# An antibody Fv against a DUF6504 domain

An arginine, followed along its strand by a tryptophan and a second arginine, was the landmark of this site on a DUF6504 domain-containing protein from Chloroflexota. Around it lay hydrophobic strand residues and an acidic turn.

Target sequence: MTRLLQPAERITVDLEDGAPVRFVWRGRDHRVLYLVNRWRADAEWWRVRQWREHYKLITDSGLLLVIYYDLSREAWYVQQVYD

Starting Fv: VH: EVQLVESGGGLVQPGGSLRLSCAASGFTISNYEMHWVRQAPGKGLEWVAYINIEGGSTSYADSVKGRFTISADTSKNTAYLQMNSLRAEDTAVYYCARLIVGAIPRLGDDGDYWGQGTLVTVSS VL: DIQMTQSPSSLSASVGDRVTITCRASQSSLYYRAWYQQKPGKAPKLLIYSAKRLASGVPSRFSGSRSGTDFTLTISSLQPEDFATYYCQQSYFGFLITFGQGTKVEIK

Co-folded model of the target and the binder:
């Protein structure tokens, strides 16, 4: 089961060579263990192009989730959590 | 064992079309980014396009945007590059590749794999 | 925006030499970096990923480092099988993938 967060929740992310390796979400520290998938979303057909880089991740805290970087906002968000 | 096998290269006139295939085995392509990279004779590597099926995303180099289309058929575990309006500068060996995605270990196989390449020649 | 300069374009060296190849990129902590080796008639082979991590099966004489926008490939003691062309690669979130122009390492 998956929960889409509406609105997406802003987070603080630590990077290693451009990749998210750790983040703080809802006051808890989560270390990234594995990448499941990565993709770019591009929503250009009716407005200013939106560029988001999505990461589907497994964490040391037992989460499976999607976070993304929004290039226009220069910020990271949690979008979706899997149960 | 992971393998990538390209096919569909050949000689074509300017303005013509070709479709390249990249047959994958040893992994499921829907779980990875699949890339095309080309190399003109005596020149360096140039990234061309990628697809991620789960995310529904594609991207193209500016040099091919509007002329090339990357796609995939998951039932055949195969990626494709449709090349239209071919030009002499598109002459190259075309590789398909599954690239390592950075500092995070991928769940499952985390290898970098390339096919042997297929030659496309655009000439009158 | 996405400018990457690889140097030198070629070099001549002897077996046993220390070899250093450099790529300079736009300033950004968001860029992923790798190094590839290619021999004539073959597909490229990954040597270094994530700027400094050694790919599986790659000898320890290969190393990578990053200082700001510069990243380097070093071969500590060149071997006969190391004469090849080397490419740096970078990407910005997987959609701005760029290879350097290449460095051909030749026998002196």
């Amino acid at each position: 089961m998956t929960r889409l967060l509406q609105p997406a929740e802003r987070i603080t992310v630590d990077l290693e060579d451009g990749a998210p390796v750790r983040f703080v979400w809802r006051g808890r520290d989560h270390r990234v263990l594995y990448l499941v998938n990565r993709w770019r979303a591009d929503a250009e057909w009716w407005r200013v192009r939106q560029w988001r880089e999505h990461y589907k991740l497994i964490t040391d805290s037992g989460l499976l989730l999607v976070i993304y970087y929004d290039l226009s906002r220069e910020a990271w968000y949690v979008q979706q959590v899997y149960d | 064992e992971v393998q990538l096998v390209e096919s569909g290269g050949g000689l074509v006139q300017p303005g013509g079309s070709l479709r390249l295939s990249c047959a994958a085995s040893g992994f499921t392509i829907s779980n990875y980014e699949m890339h095309w990279v080309r190399q003109a004779p005596g020149k360096g590597l140039e990234w061309v396009a990628y697809i991620n099926i789960e995310g529904g995303s594609t991207s193209y180099a500016d040099s091919v945007k509007g002329r090339f289309t990357i796609s995939a058929d998951t039932s055949k575990n195969t990626a494709y590059l449709q090349m239209n309006s071919l030009r002499a500068e598109d002459t190259a060996v075309y590789y398909c590749a599954r690239l390592i995605v950075g500092a995070i270990p991928r769940l499952g196989d985390d290898g970098d794999y390339w096919g042997q390449g297929t030659l496309v020649t655009v000439s009158s | 925006d996405i400018q990457m300069t690889q140097s030198p374009s070629s070099l001549s060296a002897s077996v046993g030499d220390r070899v250093t190849i450099t790529c300079r990129a736009s300033q950004s902590s968001l860029y992923y970096r790798a190094w590839y080796q290619q021999k004539p008639g073959k597909a490229p082979k990954l040597l270094i990923y994530s700027a400094k991590r050694l790919a599986s099966g790659v000898p320890s004489r290969f190393s990578g480092s990053r200082s700001g926008t510069d990243f380097t490939l070093t071969i500590s003691s060149l071997q006969p099988e190391d004469f090849a062309t080397y490419y740096c690669q970078q990407s910005y979130f997987g959609f701005l993938i760029t290879f350097g122009q290449g460095t051909k390492v030749e026998i002196k």

All structures here were modelled, and the effects on binding are predictions that no experiment has checked. Numbering runs sequentially along each chain. Binder residues carry VH or VL, and unprefixed residues belong to the target.

At the start, that arginine, Arg38, formed a salt bridge with VH Glu33, while CDR-H2 lay along Asn37 to Arg40. CDR-H3 made backbone hydrogen bonds with Leu35 and set VH Ile104 among Ala19, Pro20, Val32, Tyr34 and Leu35. VL Arg53 and VL Arg66 paired with Glu16 and Asp17, respectively, and the aromatic residues of CDR-L3 gathered around Leu71. At each step a script edited the parent, the best design so far.

## 1. CDR-H3 and CDR-L3

VH R106T/L107P with VL G94A scored below the starting design. VH Arg106 had rested on Leu35 and hydrogen-bonded to the Val36 backbone, while VH Leu107 had covered Tyr34 and paired backbones with Leu35. VL Gly94 had only grazed Arg38 and Glu53. The variant could not be placed reliably, so its contacts are unknown. Proline lacks an amide hydrogen and may have disrupted the backbone pairing.

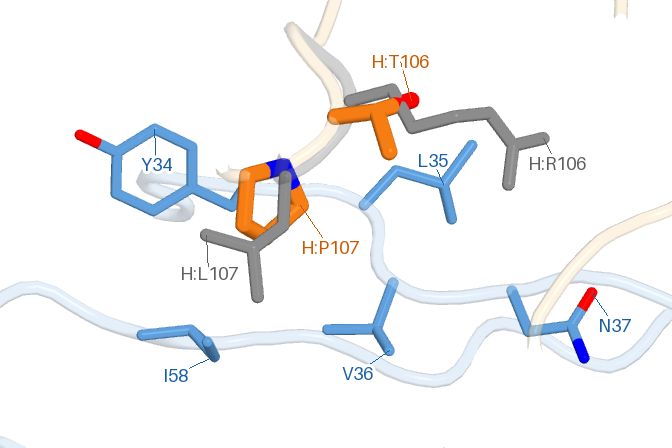
VH R106T/L107P near Tyr34, Leu35 and Val36, with old side chains in gray, new ones in orange and target residues in blue. The close-ups each come from a single predicted structure, whose polar contacts are dashed; the discussion ignores those that don't recur across predictions.

## 2. CDR-L1 and CDR-L3

VL S29T/F95W scored level with the parent and was not kept. VL Trp95 retained the phenylalanine's contacts with Arg40 and Trp51, gave up Leu71 and hydrogen-bonded to Glu53. VL Thr29 just reached Gly18, and VH Arg106 lost its bond to Val36. The gains and losses may have cancelled.

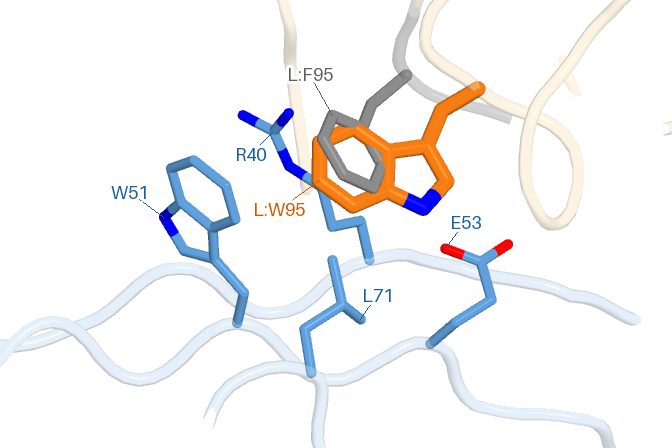
VL F95W with Arg40, Trp51, Glu53 and Leu71.

## 3. CDR-H1 and CDR-H2

Predicted affinity fell with VH N31H/G55I. VH Ile55 leaned on Trp39, which the glycine had only brushed, while VH His31 lost the asparagine's light touch on Val36 and Asn37. The VH Glu54 salt bridge to Lys56 disappeared, as did CDR-H3 contacts with Leu35 and Glu16. Glycine allows backbone angles that isoleucine resists, so the loop may have paid for its new contact in strain.

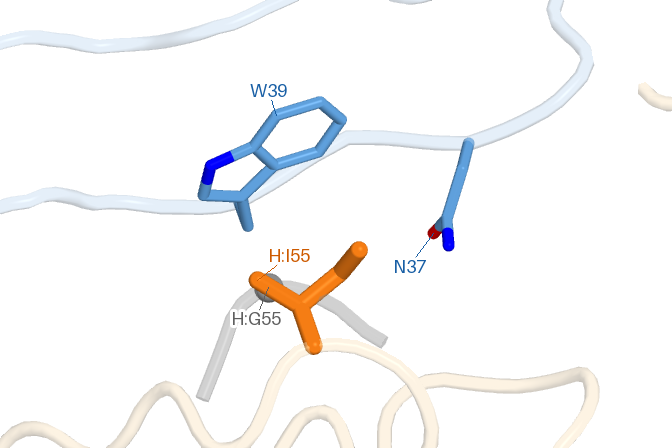
VH G55I beside Asn37 and Trp39.

## 4. CDR-H3 and CDR-L1

VH G102T with VL L30H/Y31S scored above the parent and replaced it. VH Thr102 lay against Arg38, where glycine had made no steady contact, and VL His30 settled on Leu15, which the leucine had scarcely reached. VL Ser31 stayed at the fringe, near Asp17 and Gly18. The added packing plausibly outweighed a lost contact between VH Val101 and Leu35, though no edit could be credited alone.

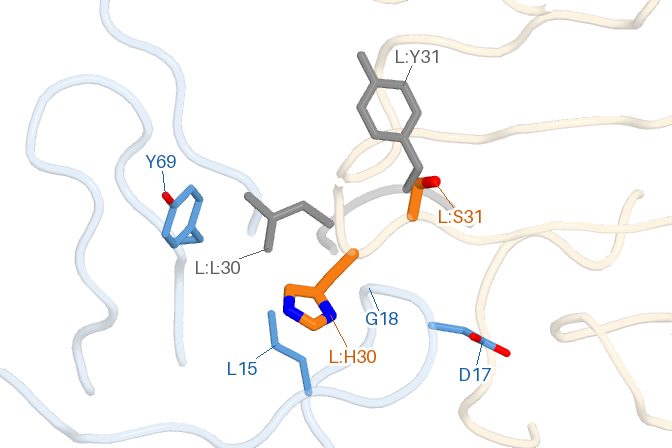
VL L30H/Y31S with Leu15, Asp17, Gly18 and Tyr69.

## 5. CDR-H2 and CDR-H3

VH Y50E/V101T/P105Y lowered predicted affinity. VH Thr101 exchanged valine's packing against Arg38 for hydrogen bonds to it. VH Tyr105 kept the backbone bond to Leu35 and added contact with Tyr34, and VH Glu50, like the tyrosine in this parent, hardly reached Arg40. These contacts did not explain the loss, although removing the proline may have loosened CDR-H3.

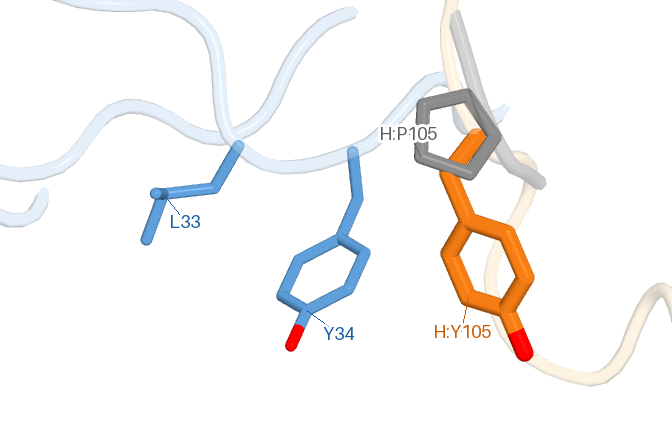
VH P105Y beside Leu33 and Tyr34.

## 6. CDR-H2 and CDR-H3

With VH T58H/R106V, the design scored below the parent. VH Val106 lost the arginine's hydrogen bond to the Val36 backbone and only skimmed Leu35. VH His58 gave up a marginal contact with Glu44. VH Pro105 gained contact with Tyr34, but a short, branched side chain seemed a poor substitute for the arginine's reach.

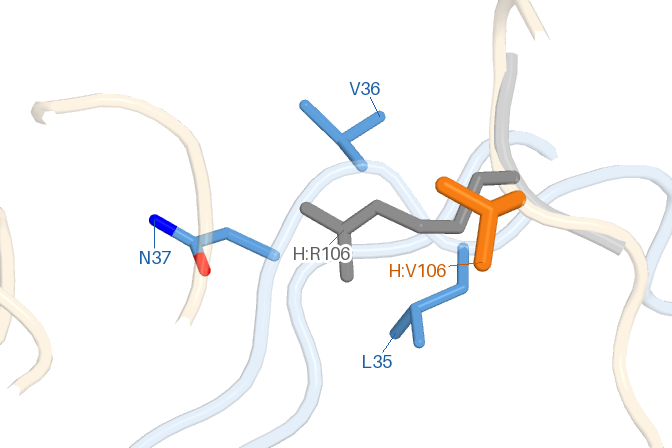
VH R106V next to Leu35, Val36 and Asn37.

## 7. CDR-H3 and CDR-L1

Predicted affinity dropped for VH T102L/R106I with VL H30S. VH Leu102 met Arg38 as the threonine had, and VH Ile106 rested on Leu35 without bonding to Val36. VL Ser30 traded the histidine's Leu15 contact for a backbone bond to Gly18. VH Pro105 gained Tyr34 as VH Ile104 lost it, and VL Phe93 added a backbone bond to Arg38. Branched replacements for VH Arg106 had now repeatedly accompanied losses, always alongside other edits.

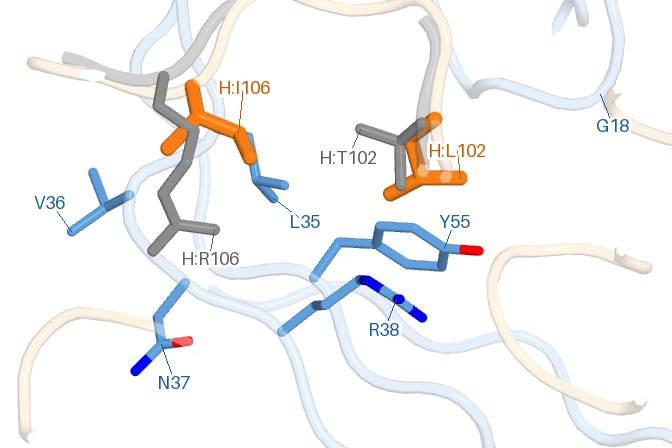
VH T102L/R106I with Leu35, Val36, Arg38 and Tyr55.

## 8. CDR-L2 and CDR-L3

VL A51T/F95Y raised predicted affinity and became the parent. Where alanine had made only glancing contact with Asp17, VL Thr51 hydrogen-bonded to it through both backbone and side chain, while the bond from neighbouring VL Ser50 lapsed. VL Tyr95 stayed against Arg40 but lost the backbone bond to it and the contacts with Trp51 and Leu71. A small hydroxyl suits an aspartate, making the threonine the likelier contributor, though it was never tested alone.

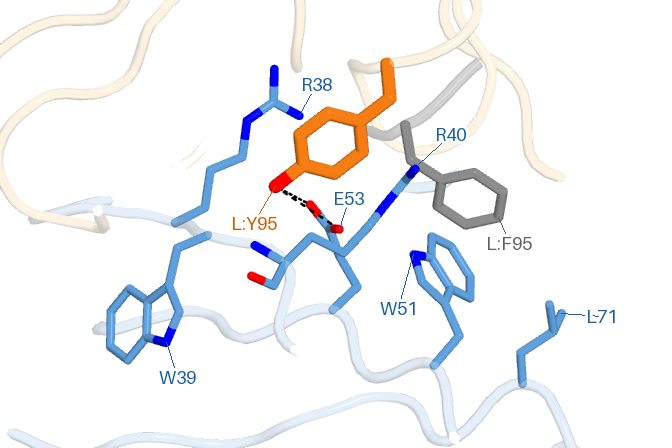
VL F95Y with Arg40, Trp51, Glu53 and Leu71.

## 9. CDR-H3 and CDR-L3

VH I104Y with VL F93N scored far below the parent. VH Tyr104 reached Leu57 and hydrogen-bonded to the Pro20 backbone, but left Val32 and Tyr34. VL Asn93 made a backbone bond to Arg38 and lost the phenylalanine's packing against Trp51, Glu53 and Tyr69. The VL Arg53 salt bridge to Glu16 also went, along with VH contacts to Val36 and Asn37. Two hydrophobic anchors had changed at once, and the new hydrogen bonds apparently could not compensate.

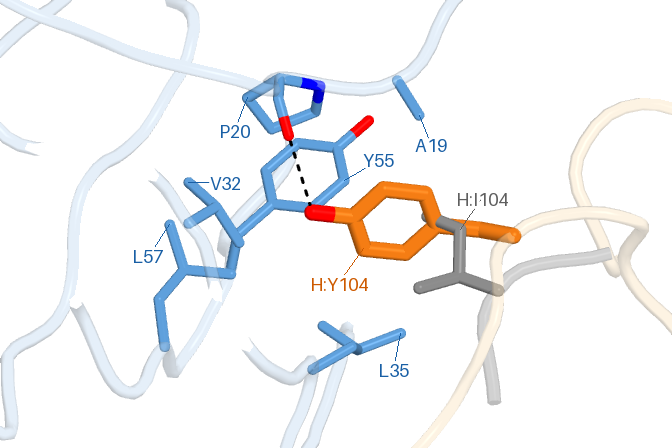
VH I104Y among Ala19, Pro20, Val32, Leu35 and Leu57, with the old binder laid onto the new pose.

## 10. CDR-H3 and the VL loops

The combination of VH T102I and VL H30I/S50G/Y95R scored below the parent. VH Ile102 pressed against Ala19, Arg38 and Tyr55, where this parent's threonine made only faint contacts. VL Ile30 exchanged Leu15 for a backbone bond to Gly18, and VL Gly50 remained marginal at Asp17. VL Arg95 lay against Arg40 and Trp51. Placing one arginine beside another may have cost more than the extra packing returned.

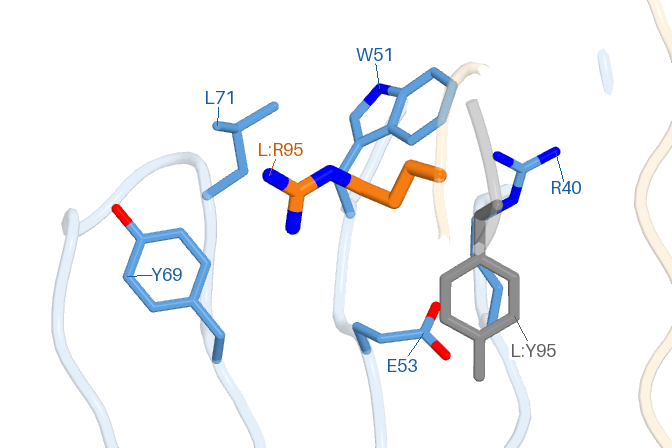
VL Y95R near Arg40, Trp51 and Glu53, with the old binder laid onto the new pose.

## 11. CDR-H2 and CDR-H3

Predicted affinity fell steeply with VH G55V/V101Y/I104Q. VH Val55 gained contact with Trp39, and VH Tyr101 with Leu35 and Arg38. Elsewhere, VH Lys65 paired with Glu44 and VL Ser50 with Asp17, while VH Glu54 lost its packing against Asn37. VH Gln104, like the earlier tyrosine, bonded to the Pro20 backbone and abandoned Val32 and Tyr34. That shared pattern suggested the hydrophobic pocket was poorly served by polar groups.

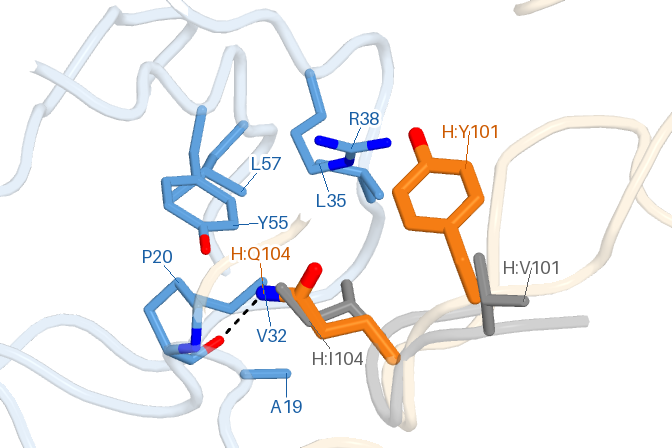
VH V101Y/I104Q with Pro20, Val32, Leu35 and Arg38.

## 12. CDR-H3 and CDR-L1

VH I100K/A103P with VL S29K/R33F scored above the parent and was carried forward. VH Pro103 extended the alanine's contact with Glu16 to Ala19 and may have stiffened the loop just before VH Ile104. VL Phe33 made a backbone bond to Asp17, which the arginine had only grazed. VL Lys29 brushed Glu74, and VH Lys100, like the isoleucine, made no steady contact. VH Pro105 also gained Tyr34 and VL Ser50 bonded to Glu16, so the benefit could have been spread across both chains.

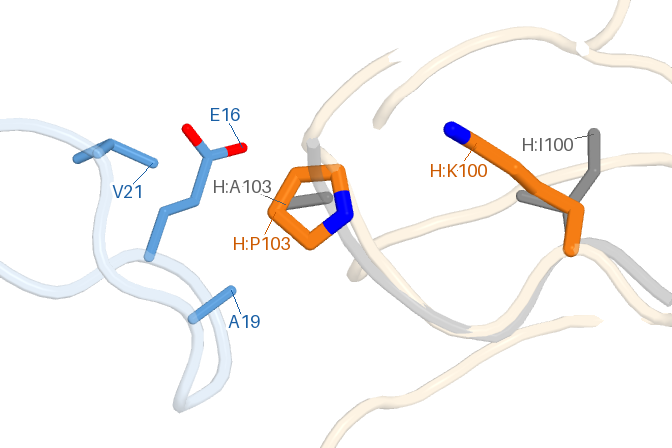
VH I100K/A103P with Glu16, Ala19 and Val21.

## 13. CDR-H3 and CDR-L3

VH L107I with VL S91A left predicted affinity essentially unchanged, and the parent stayed. VH Ile107 kept the leucine's contact with Tyr34 and added Ile58. Neither serine nor alanine at VL 91 engaged the target steadily. Either aliphatic shape seemed acceptable at VH 107.

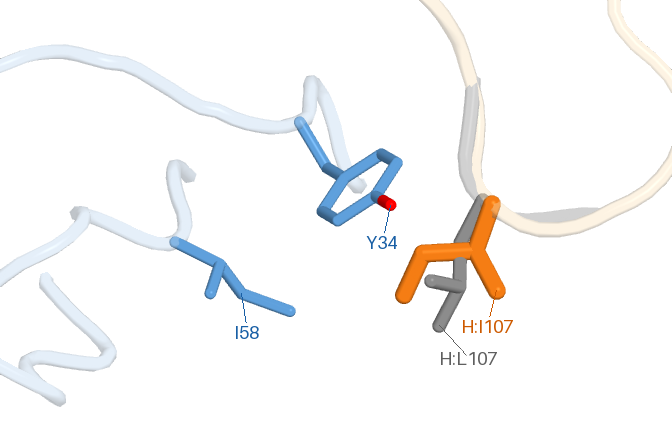
VH L107I beside Tyr34 and Ile58.

## 14. CDR-H2, CDR-H3 and CDR-L2

VH G55P/L107F with VL R53T scored below the parent. VL Thr53 lost the arginine's salt bridge to Glu16, and VH Pro103 shifted from Glu16 to Asp17. VH Pro55 sat against Trp39, while VH Glu54 now held Asn37 only by a backbone bond. VH Phe107 met Tyr34 much as leucine had. The missing charge pair and a disturbed CDR-H2 were both plausible causes.

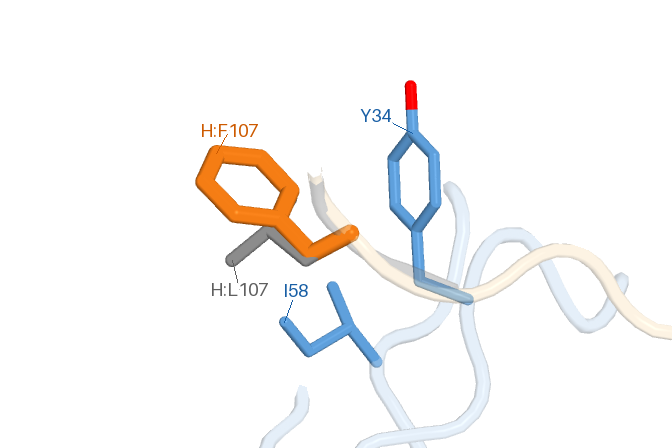
VH L107F beside Tyr34 and Ile58.

## 15. CDR-H2 and the VL loops

Predicted affinity declined with VH N52V and VL S31T/S50Y/F93D. VH Val52 kept Trp39 but lost the asparagine's hydrogen bonds to Asn37 and the Arg38 backbone. VL Asp93 put a negative charge beside Glu53, where phenylalanine had covered Glu53, Tyr69 and Leu71. VL Tyr50 swapped a bond to Glu16 for packing against Asp17, and VL Thr31 remained peripheral. Other VH residues gained polar contacts, but these probably could not offset the repulsion and lost interactions.

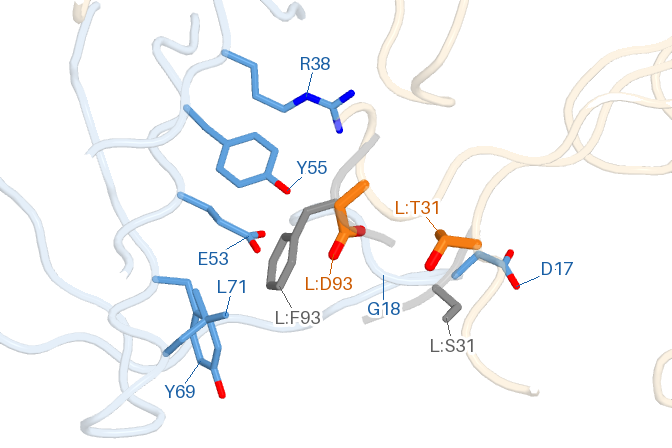
VL S31T/F93D with Asp17, Gly18, Glu53, Tyr69 and Leu71.

## What the predictions favored

The best design came from step 12 and scored far above the start, with a confidently modelled interface. It carried VH I100K/G102T/A103P and VL S29K/L30H/Y31S/R33F/A51T/F95Y.

Final Fv: VH: EVQLVESGGGLVQPGGSLRLSCAASGFTISNYEMHWVRQAPGKGLEWVAYINIEGGSTSYADSVKGRFTISADTSKNTAYLQMNSLRAEDTAVYYCARLKVTPIPRLGDDGDYWGQGTLVTVSS VL: DIQMTQSPSSLSASVGDRVTITCRASQSKHSYFAWYQQKPGKAPKLLIYSTKRLASGVPSRFSGSRSGTDFTLTISSLQPEDFATYYCQQSYFGYLITFGQGTKVEIK

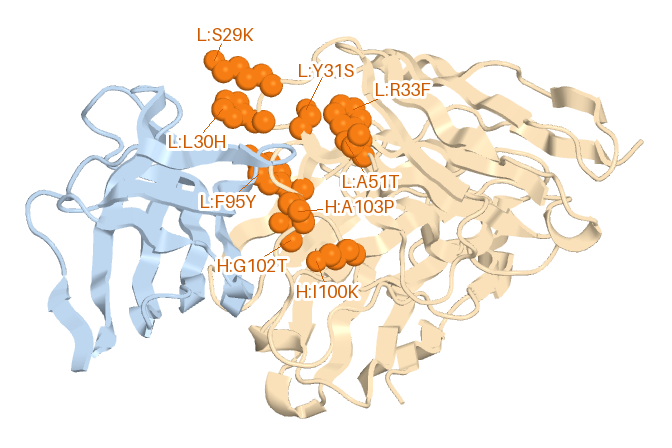
The final complex, with the target in pale blue, the binder in pale orange and side chains that differ from the start as orange spheres.

Since edits always came in groups, the preferences at individual positions are inferences. The predictions favored an aliphatic VH Ile104 in the pocket formed by Ala19, Pro20, Val32, Tyr34 and Leu35, flanked by prolines and supported by backbone pairing with Leu35. They favored a long arginine at VH 106 and leucine or isoleucine at VH 107. CDR-L3 fared best with aromatic rings: VL Phe93 against Glu53, Tyr69 and Leu71, and VL Tyr95 against Arg40, with a hydrogen bond to Glu53 in the final model.

Around this core, the models favored complementary polar groups. VH Glu33 paired with Arg38, and VH Asn52 and VH Glu54 bonded to Asn37. The acidic Glu16 and Asp17 were met by VL Arg53 and VL Arg66 and by the small hydroxyls of VL Ser50 and VL Thr51.

The predictions argued against polar groups at VH 104 or VL 93, like charges beside Arg40 or Glu53, branched residues at VH 106, and larger hydrophobic residues at VH 102. They also favored keeping VH Gly55, since every replacement gained contact with Trp39 yet belonged to a design that scored below its parent.